Student: The target is a UspA domain-containing protein, from the universal stress protein family. Its sequence is MTEQQAHRFERGTDGPKVIVAGVDGSDSSLRAAAYAAGLARRQGALLAIVYVQPVLAGGAALGAPVADTTEEIAQDLAAQIRESMERIKGIFDIRWEFHTFRGDPYNGLVKAADDLTADAVVVGASEQAGHRFVGSVAVRLVKAGRWPVTVVP

The starting binder is a nanobody, numbered sequentially along the chain: EVQLVESGGGLVQPGGSLRLSCAASGFPFRYFVMAWFRQAPGKEREGVSGIRTRRGRTYYADSVKGRFTISSDNAKNTVYLQMNSLRPEDTAVYYCARGAMTNGNIFSPSRYQYWGKGTLVTVSS

What is the site like?

Tutor: It is acidic. The target presents D68, a helical face running from E72 to E83, and D27 just past a loop at G25. Binder arginines 52, 54, 55, 57 and 98 pair with its carboxylates. All structures and effects here are computed, not measured, by comparing predicted interfaces.

Student: Does R52K/R55N/N103L reduce the binder's affinity for the target?

Tutor: Yes, predicted affinity falls sharply. In the starting design, R52 forms salt bridges with target D68 and D76, R55 engages E72, Q75 and D76, and N103 hydrogen-bonds to D68's backbone. The mutant has no reliable pose, so its contacts are unknown. The start remains the current lead.

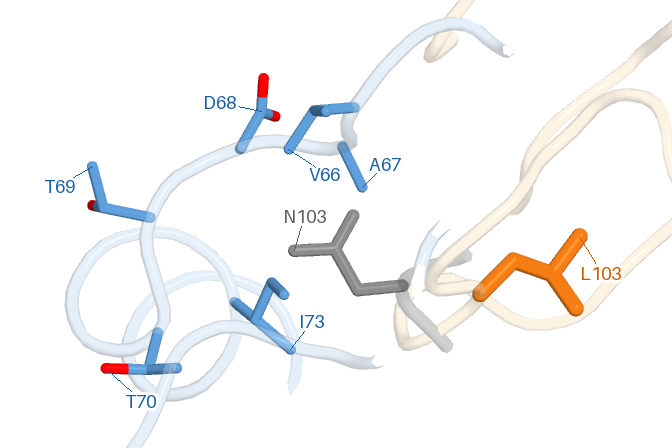
N103L near target D68 and I73, with the old side chain gray, the new one orange and target residues blue. In every panel, a dashed line is a polar contact in that particular model; a bond that most other predictions lack is treated as absent in the text.

Student: Does Y31L/R55K help or hurt?

Tutor: It hurts badly in the prediction, leaving the placement uncertain. Y31 lies against target A79, Q80 and E83, and leucine offers neither its ring nor its hydroxyl. Lysine keeps R55's charge but may not reproduce its spread of hydrogen bonds.

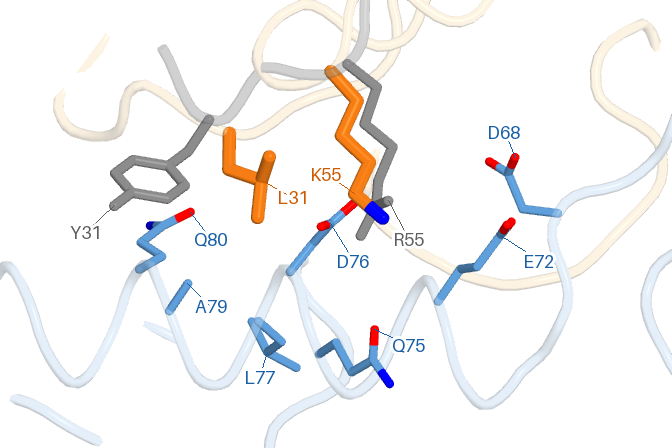
Y31L/R55K with target E72, Q75, D76, A79 and Q80.

Student: Is F32L/R54Q/Y114E expected to increase affinity?

Tutor: No, a decrease is expected, with no dependable pose. R54 gives up its salt bridge to target D76. F32 and Y114 only graze target D27, but a glutamate near that aspartate could be repelled.

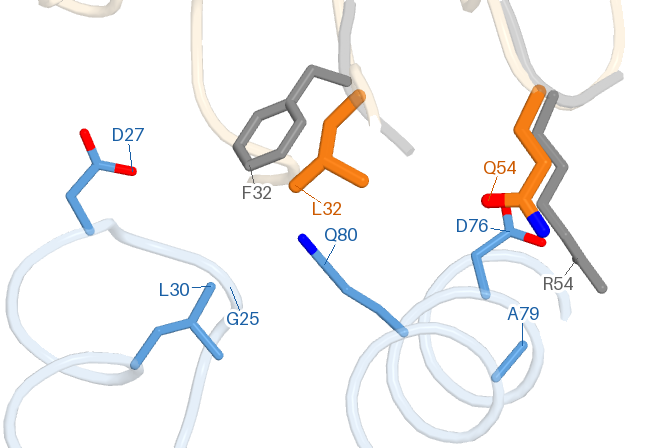
R54Q and F32L with target D27, L30, D76 and Q80.

Student: Does R98N/N103K weaken binding?

Tutor: Yes, predicted binding is much weaker, and the binder cannot be placed with confidence. Asparagine cannot replace R98's salt bridge to target D27, and lysine may fit poorly where N103 nestles against target I73.

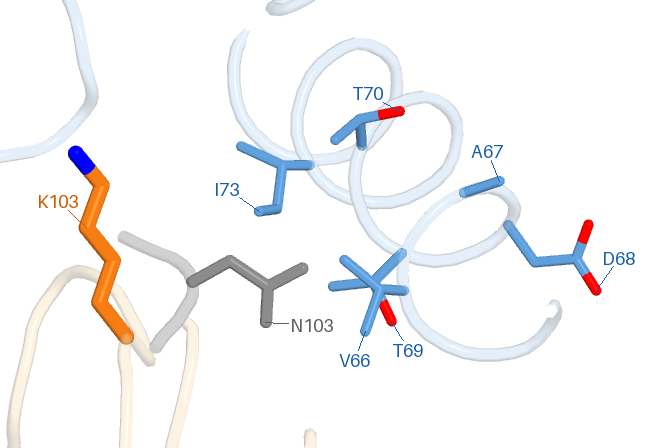
N103K near target D68, T69 and I73.

Student: Is R55D/N103Q a help or a hindrance?

Tutor: A large hindrance, as modelled, again without a trustworthy pose. Aspartate puts negative charge where R55 meets target E72 and D76, a likely source of repulsion. Glutamine keeps N103's amide but lengthens its reach.

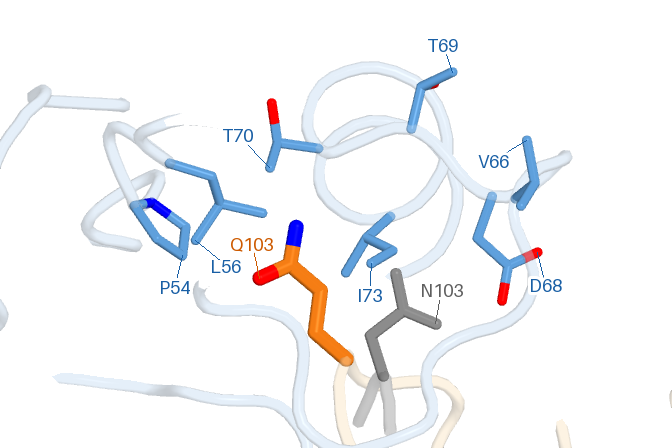
N103Q near target D68, T70 and I73.

Student: Should A100N/F107L raise affinity?

Tutor: Yes, an increase is expected, and this becomes the current lead. A100 only brushes target G25 and S26, whereas asparagine rests against both. Position 107 has no consistent contact either way. The pose shifts: binder M101 and T102 leave G25, and T102 gains a hydrogen bond to target D24's backbone and contacts with Y51 and I73. That reseating of CDR3 may explain the gain.

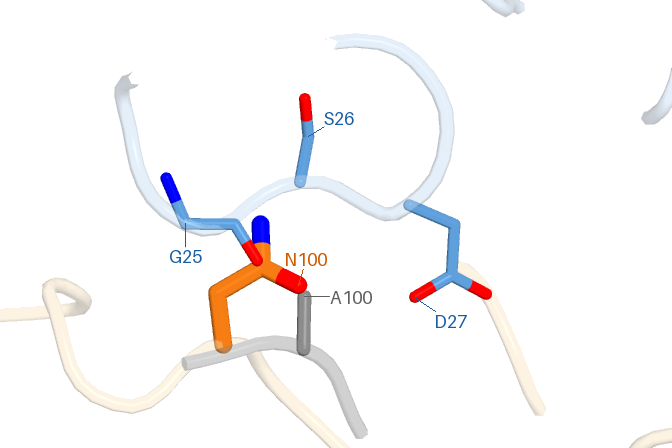
A100N beside target G25, S26 and D27.

Student: Does R54Q/G104Y lower affinity?

Tutor: No, predicted affinity seems steady, so the current lead stays. Glutamine trades the salt bridge with target D76 for a faint touch. Tyrosine reaches target P54, L56, T69, T70 and I73, where glycine has no lasting contact. A loss and a gain may cancel.

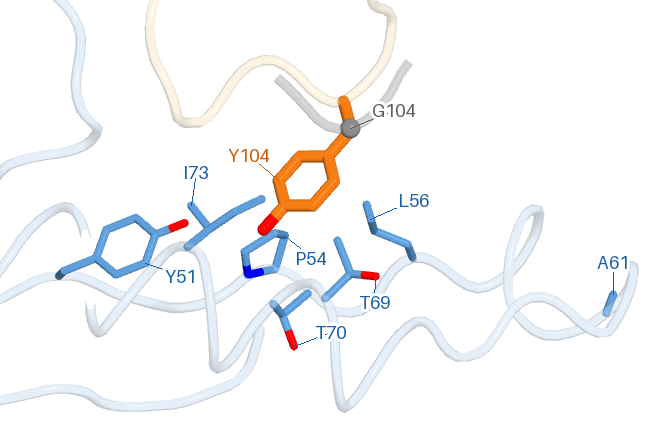
G104Y among target P54, L56, T69, T70 and I73.

Student: Does Y31F/M101V/Q113P help or hurt?

Tutor: It helps in the prediction, and becomes the current lead. F31 loses the hydrogen bond to target E83 but still covers A79, Q80 and E83. V101 keeps target D76 and L77 while releasing Q80. P113 drops a faint contact with target E127, and binder N100 leaves S26. These losses don't explain the gain, though valine and proline might stiffen CDR3.

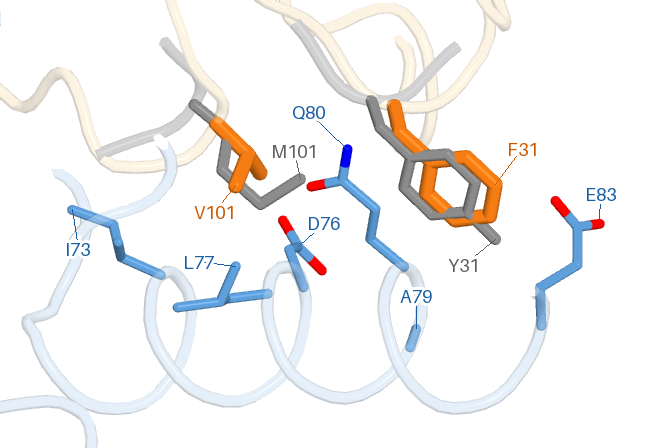
Y31F/M101V with target D76, L77, A79, Q80 and E83.

Student: Is R52K/R54K expected to strengthen binding?

Tutor: No, a large decrease is expected, and no convincing pose emerges. In the current lead, R52 pairs with target D68 and R54 with D76. Both charges survive the swap, which suggests that arginine's reach or flat, multi-donor head matters at one or both positions.

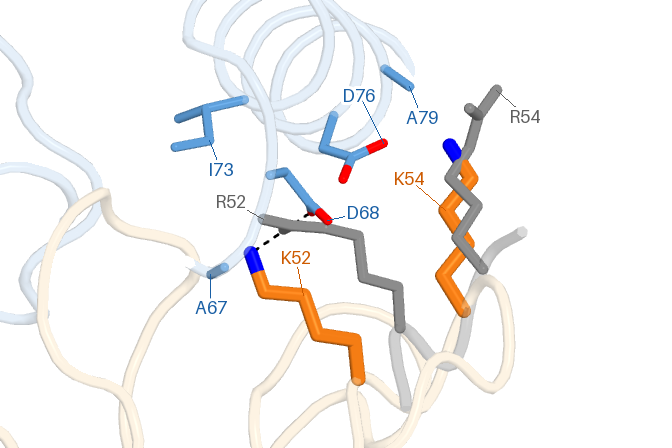
R52K/R54K near target D68 and D76.

Student: Does R52H/R98H cost affinity?

Tutor: Yes, predicted affinity drops steeply, with the pose unresolved. Histidine is shorter and mostly neutral, so it probably cannot sustain R52's salt bridge to target D68 or R98's to D27.

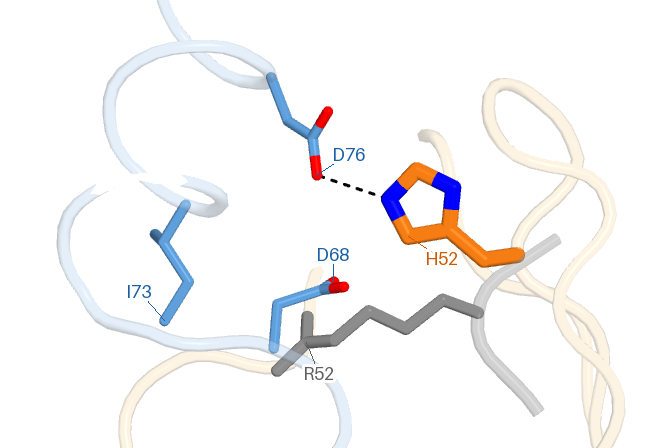
R52H near target D68, I73 and D76.

Student: Is R54K/R55Y better or worse?

Tutor: Worse, as computed. K54 loses the salt bridge to target D76 and merely skims A79. Y55 leans on D76, but without arginine's salt bridge, its hydrogen bond to target Q75 or its contact with E72. Neither position now pairs with D76's charge, a plausible cause.

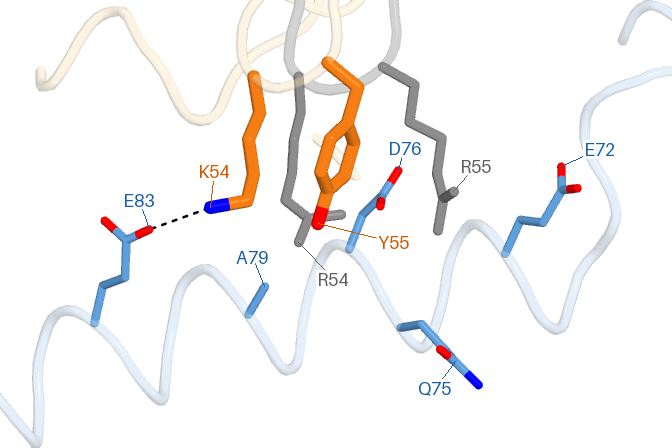
R55Y/R54K with target E72, Q75, D76 and A79.

Student: Is N100H/L107V expected to improve affinity?

Tutor: No, a decrease is expected. Histidine adds target S26 to the G25 contact, while valine loses a marginal touch on target L62. Binder R57 also loses its salt bridge to D68, which may outweigh the added contact.

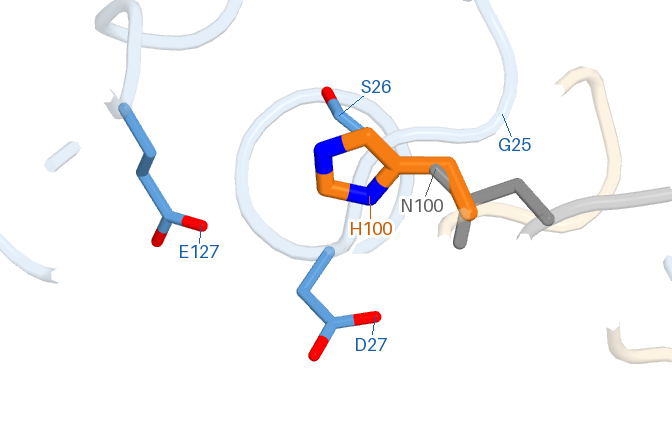
N100H beside target G25, S26 and D27.

Student: Does R52Y/Y59L reduce affinity?

Tutor: Yes, it seems to in the prediction. R52 holds target D68 by a salt bridge and Y59 by a hydrogen bond, and neither replacement keeps any stable contact. The pose moves: binder N100 and T102 gain contacts at target G25, but R57 loses D68 and V101 leaves D76 and L77. The grip on D68 may help position the rest.

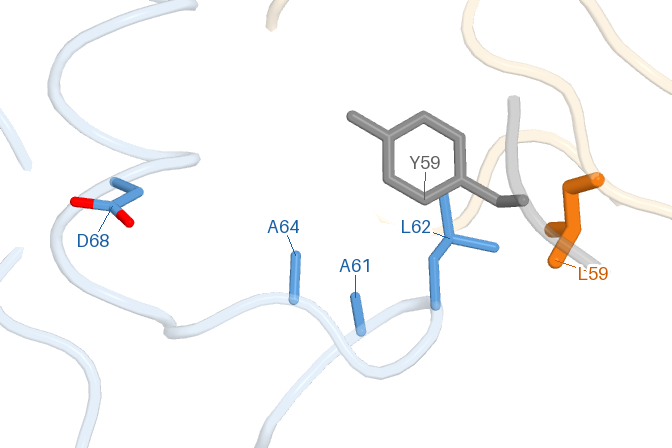
Y59L near target A61, L62, A64 and D68.

Student: Does F32Y/G104H help or hurt?

Tutor: It is predicted to help, and becomes the current lead. F32 only grazes target D27 and Q80, while tyrosine's hydroxyl allows a hydrogen bond to Q80. Histidine settles against target L56, where glycine offers just glancing contacts with A61 and I73. Either could contribute.

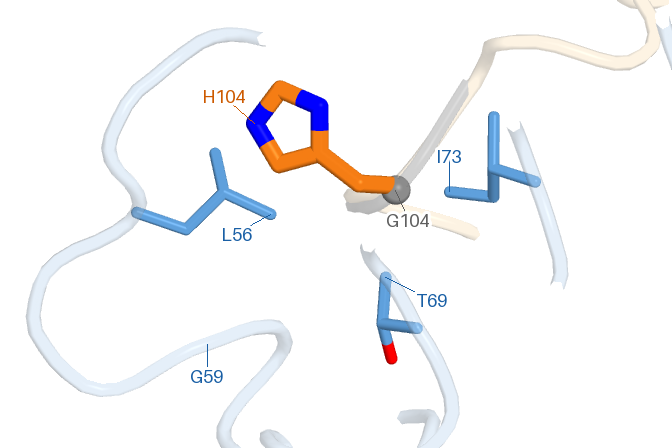
G104H near target L56, T69 and I73.

Student: Should F31Y/N105Y increase affinity?

Tutor: No, little change is expected, and the current lead stands. Y31 regains the hydrogen bond to target E83. Y105 meets target G63, A64 and P65, where asparagine has no persistent contact, and binder H104 picks up T70 and I73. Why these additions bring no benefit is unclear.

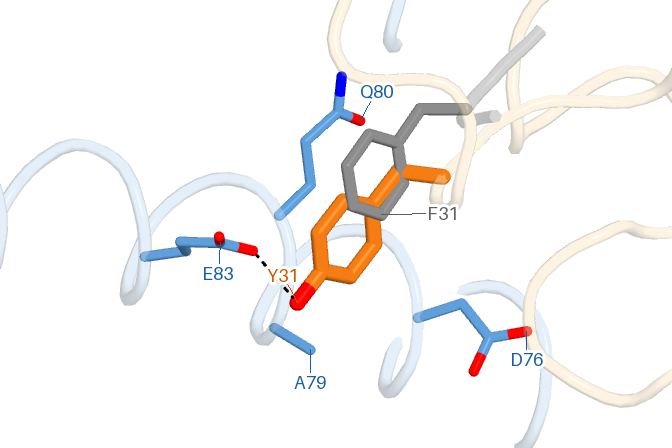
F31Y with target A79, Q80 and E83.

Student: Does R30K/R54Y weaken binding?

Tutor: No, predicted affinity rises, making this the current lead. K30 keeps the salt bridge to target E83 and also lies against that residue. Y54 exchanges the salt bridge with target D76 for a ring resting on D76 and A79. Binder R55 still pairs with D76, so covering the helix may be worth more than a second charge.

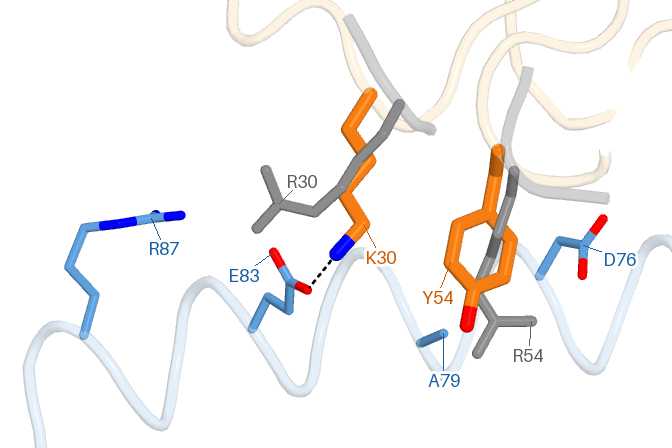
R54Y/R30K with target D76, A79, E83 and R87.

Student: Is Y54F/R55S a gain or a loss?

Tutor: A predicted loss. F54 keeps the same contacts with target D76 and A79, but serine loses all of R55's links to E72, Q75 and D76. That points toward position 55, though the missing hydroxyl at 54 is not tested alone.

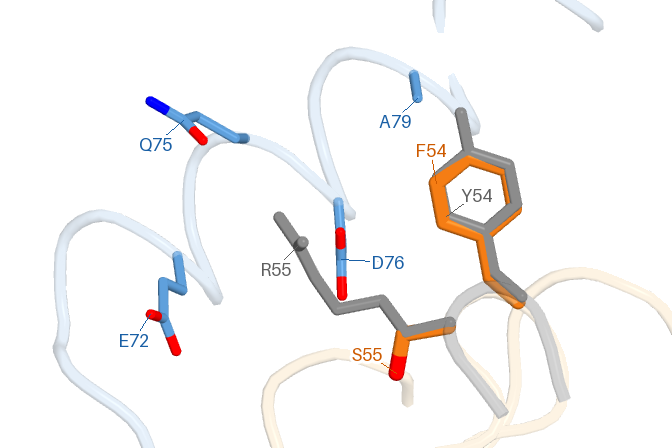
R55S/Y54F with target E72, Q75, D76 and A79.

Student: Which design is best overall?

Tutor: The one carrying R30K/Y31F/F32Y/R54Y/A100N/M101V/G104H/F107L/Q113P. It is predicted to bind far better than the start, with a confidently modelled interface. Its sequence is EVQLVESGGGLVQPGGSLRLSCAASGFPFKFYVMAWFRQAPGKEREGVSGIRTYRGRTYYADSVKGRFTISSDNAKNTVYLQMNSLRPEDTAVYYCARGNVTNHNILSPSRYPYWGKGTLVTVSS

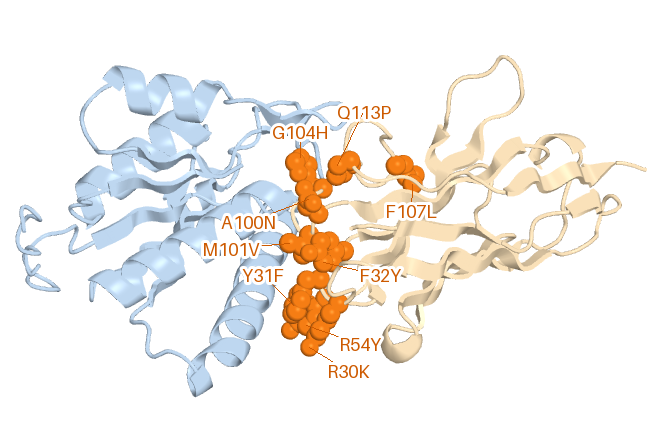
The final complex, with the target pale blue, the binder pale orange and side chains that differ from the start as orange spheres.

Student: What does this target want from a binder?

Tutor: The predictions favor positive charges at particular acids: binder R55 at target D76, also hydrogen-bonding to Q75 and E72's backbone, R57 at E72, R98 at D27 and K30 at E83. Around them they favor aromatics, with binder F31 and Y54 over the helix near A79, Y32 bonding to Q80 and Y114 to D27. In CDR3 they favor compact side chains: N100 at target G25, V101 on D76 and L77, and T102 among D24, Y51, I73 and L77.

They argue against replacing binder R55, R98, R52 or N103. Every design that does so fares worse, although R52 and N103 are not among the final design's main contacts, and mutations always come in groups, so individual credit is uncertain. Avoid putting acids opposite this acidic surface, assuming lysine can always stand in for arginine, or expecting extra contacts alone to improve a design.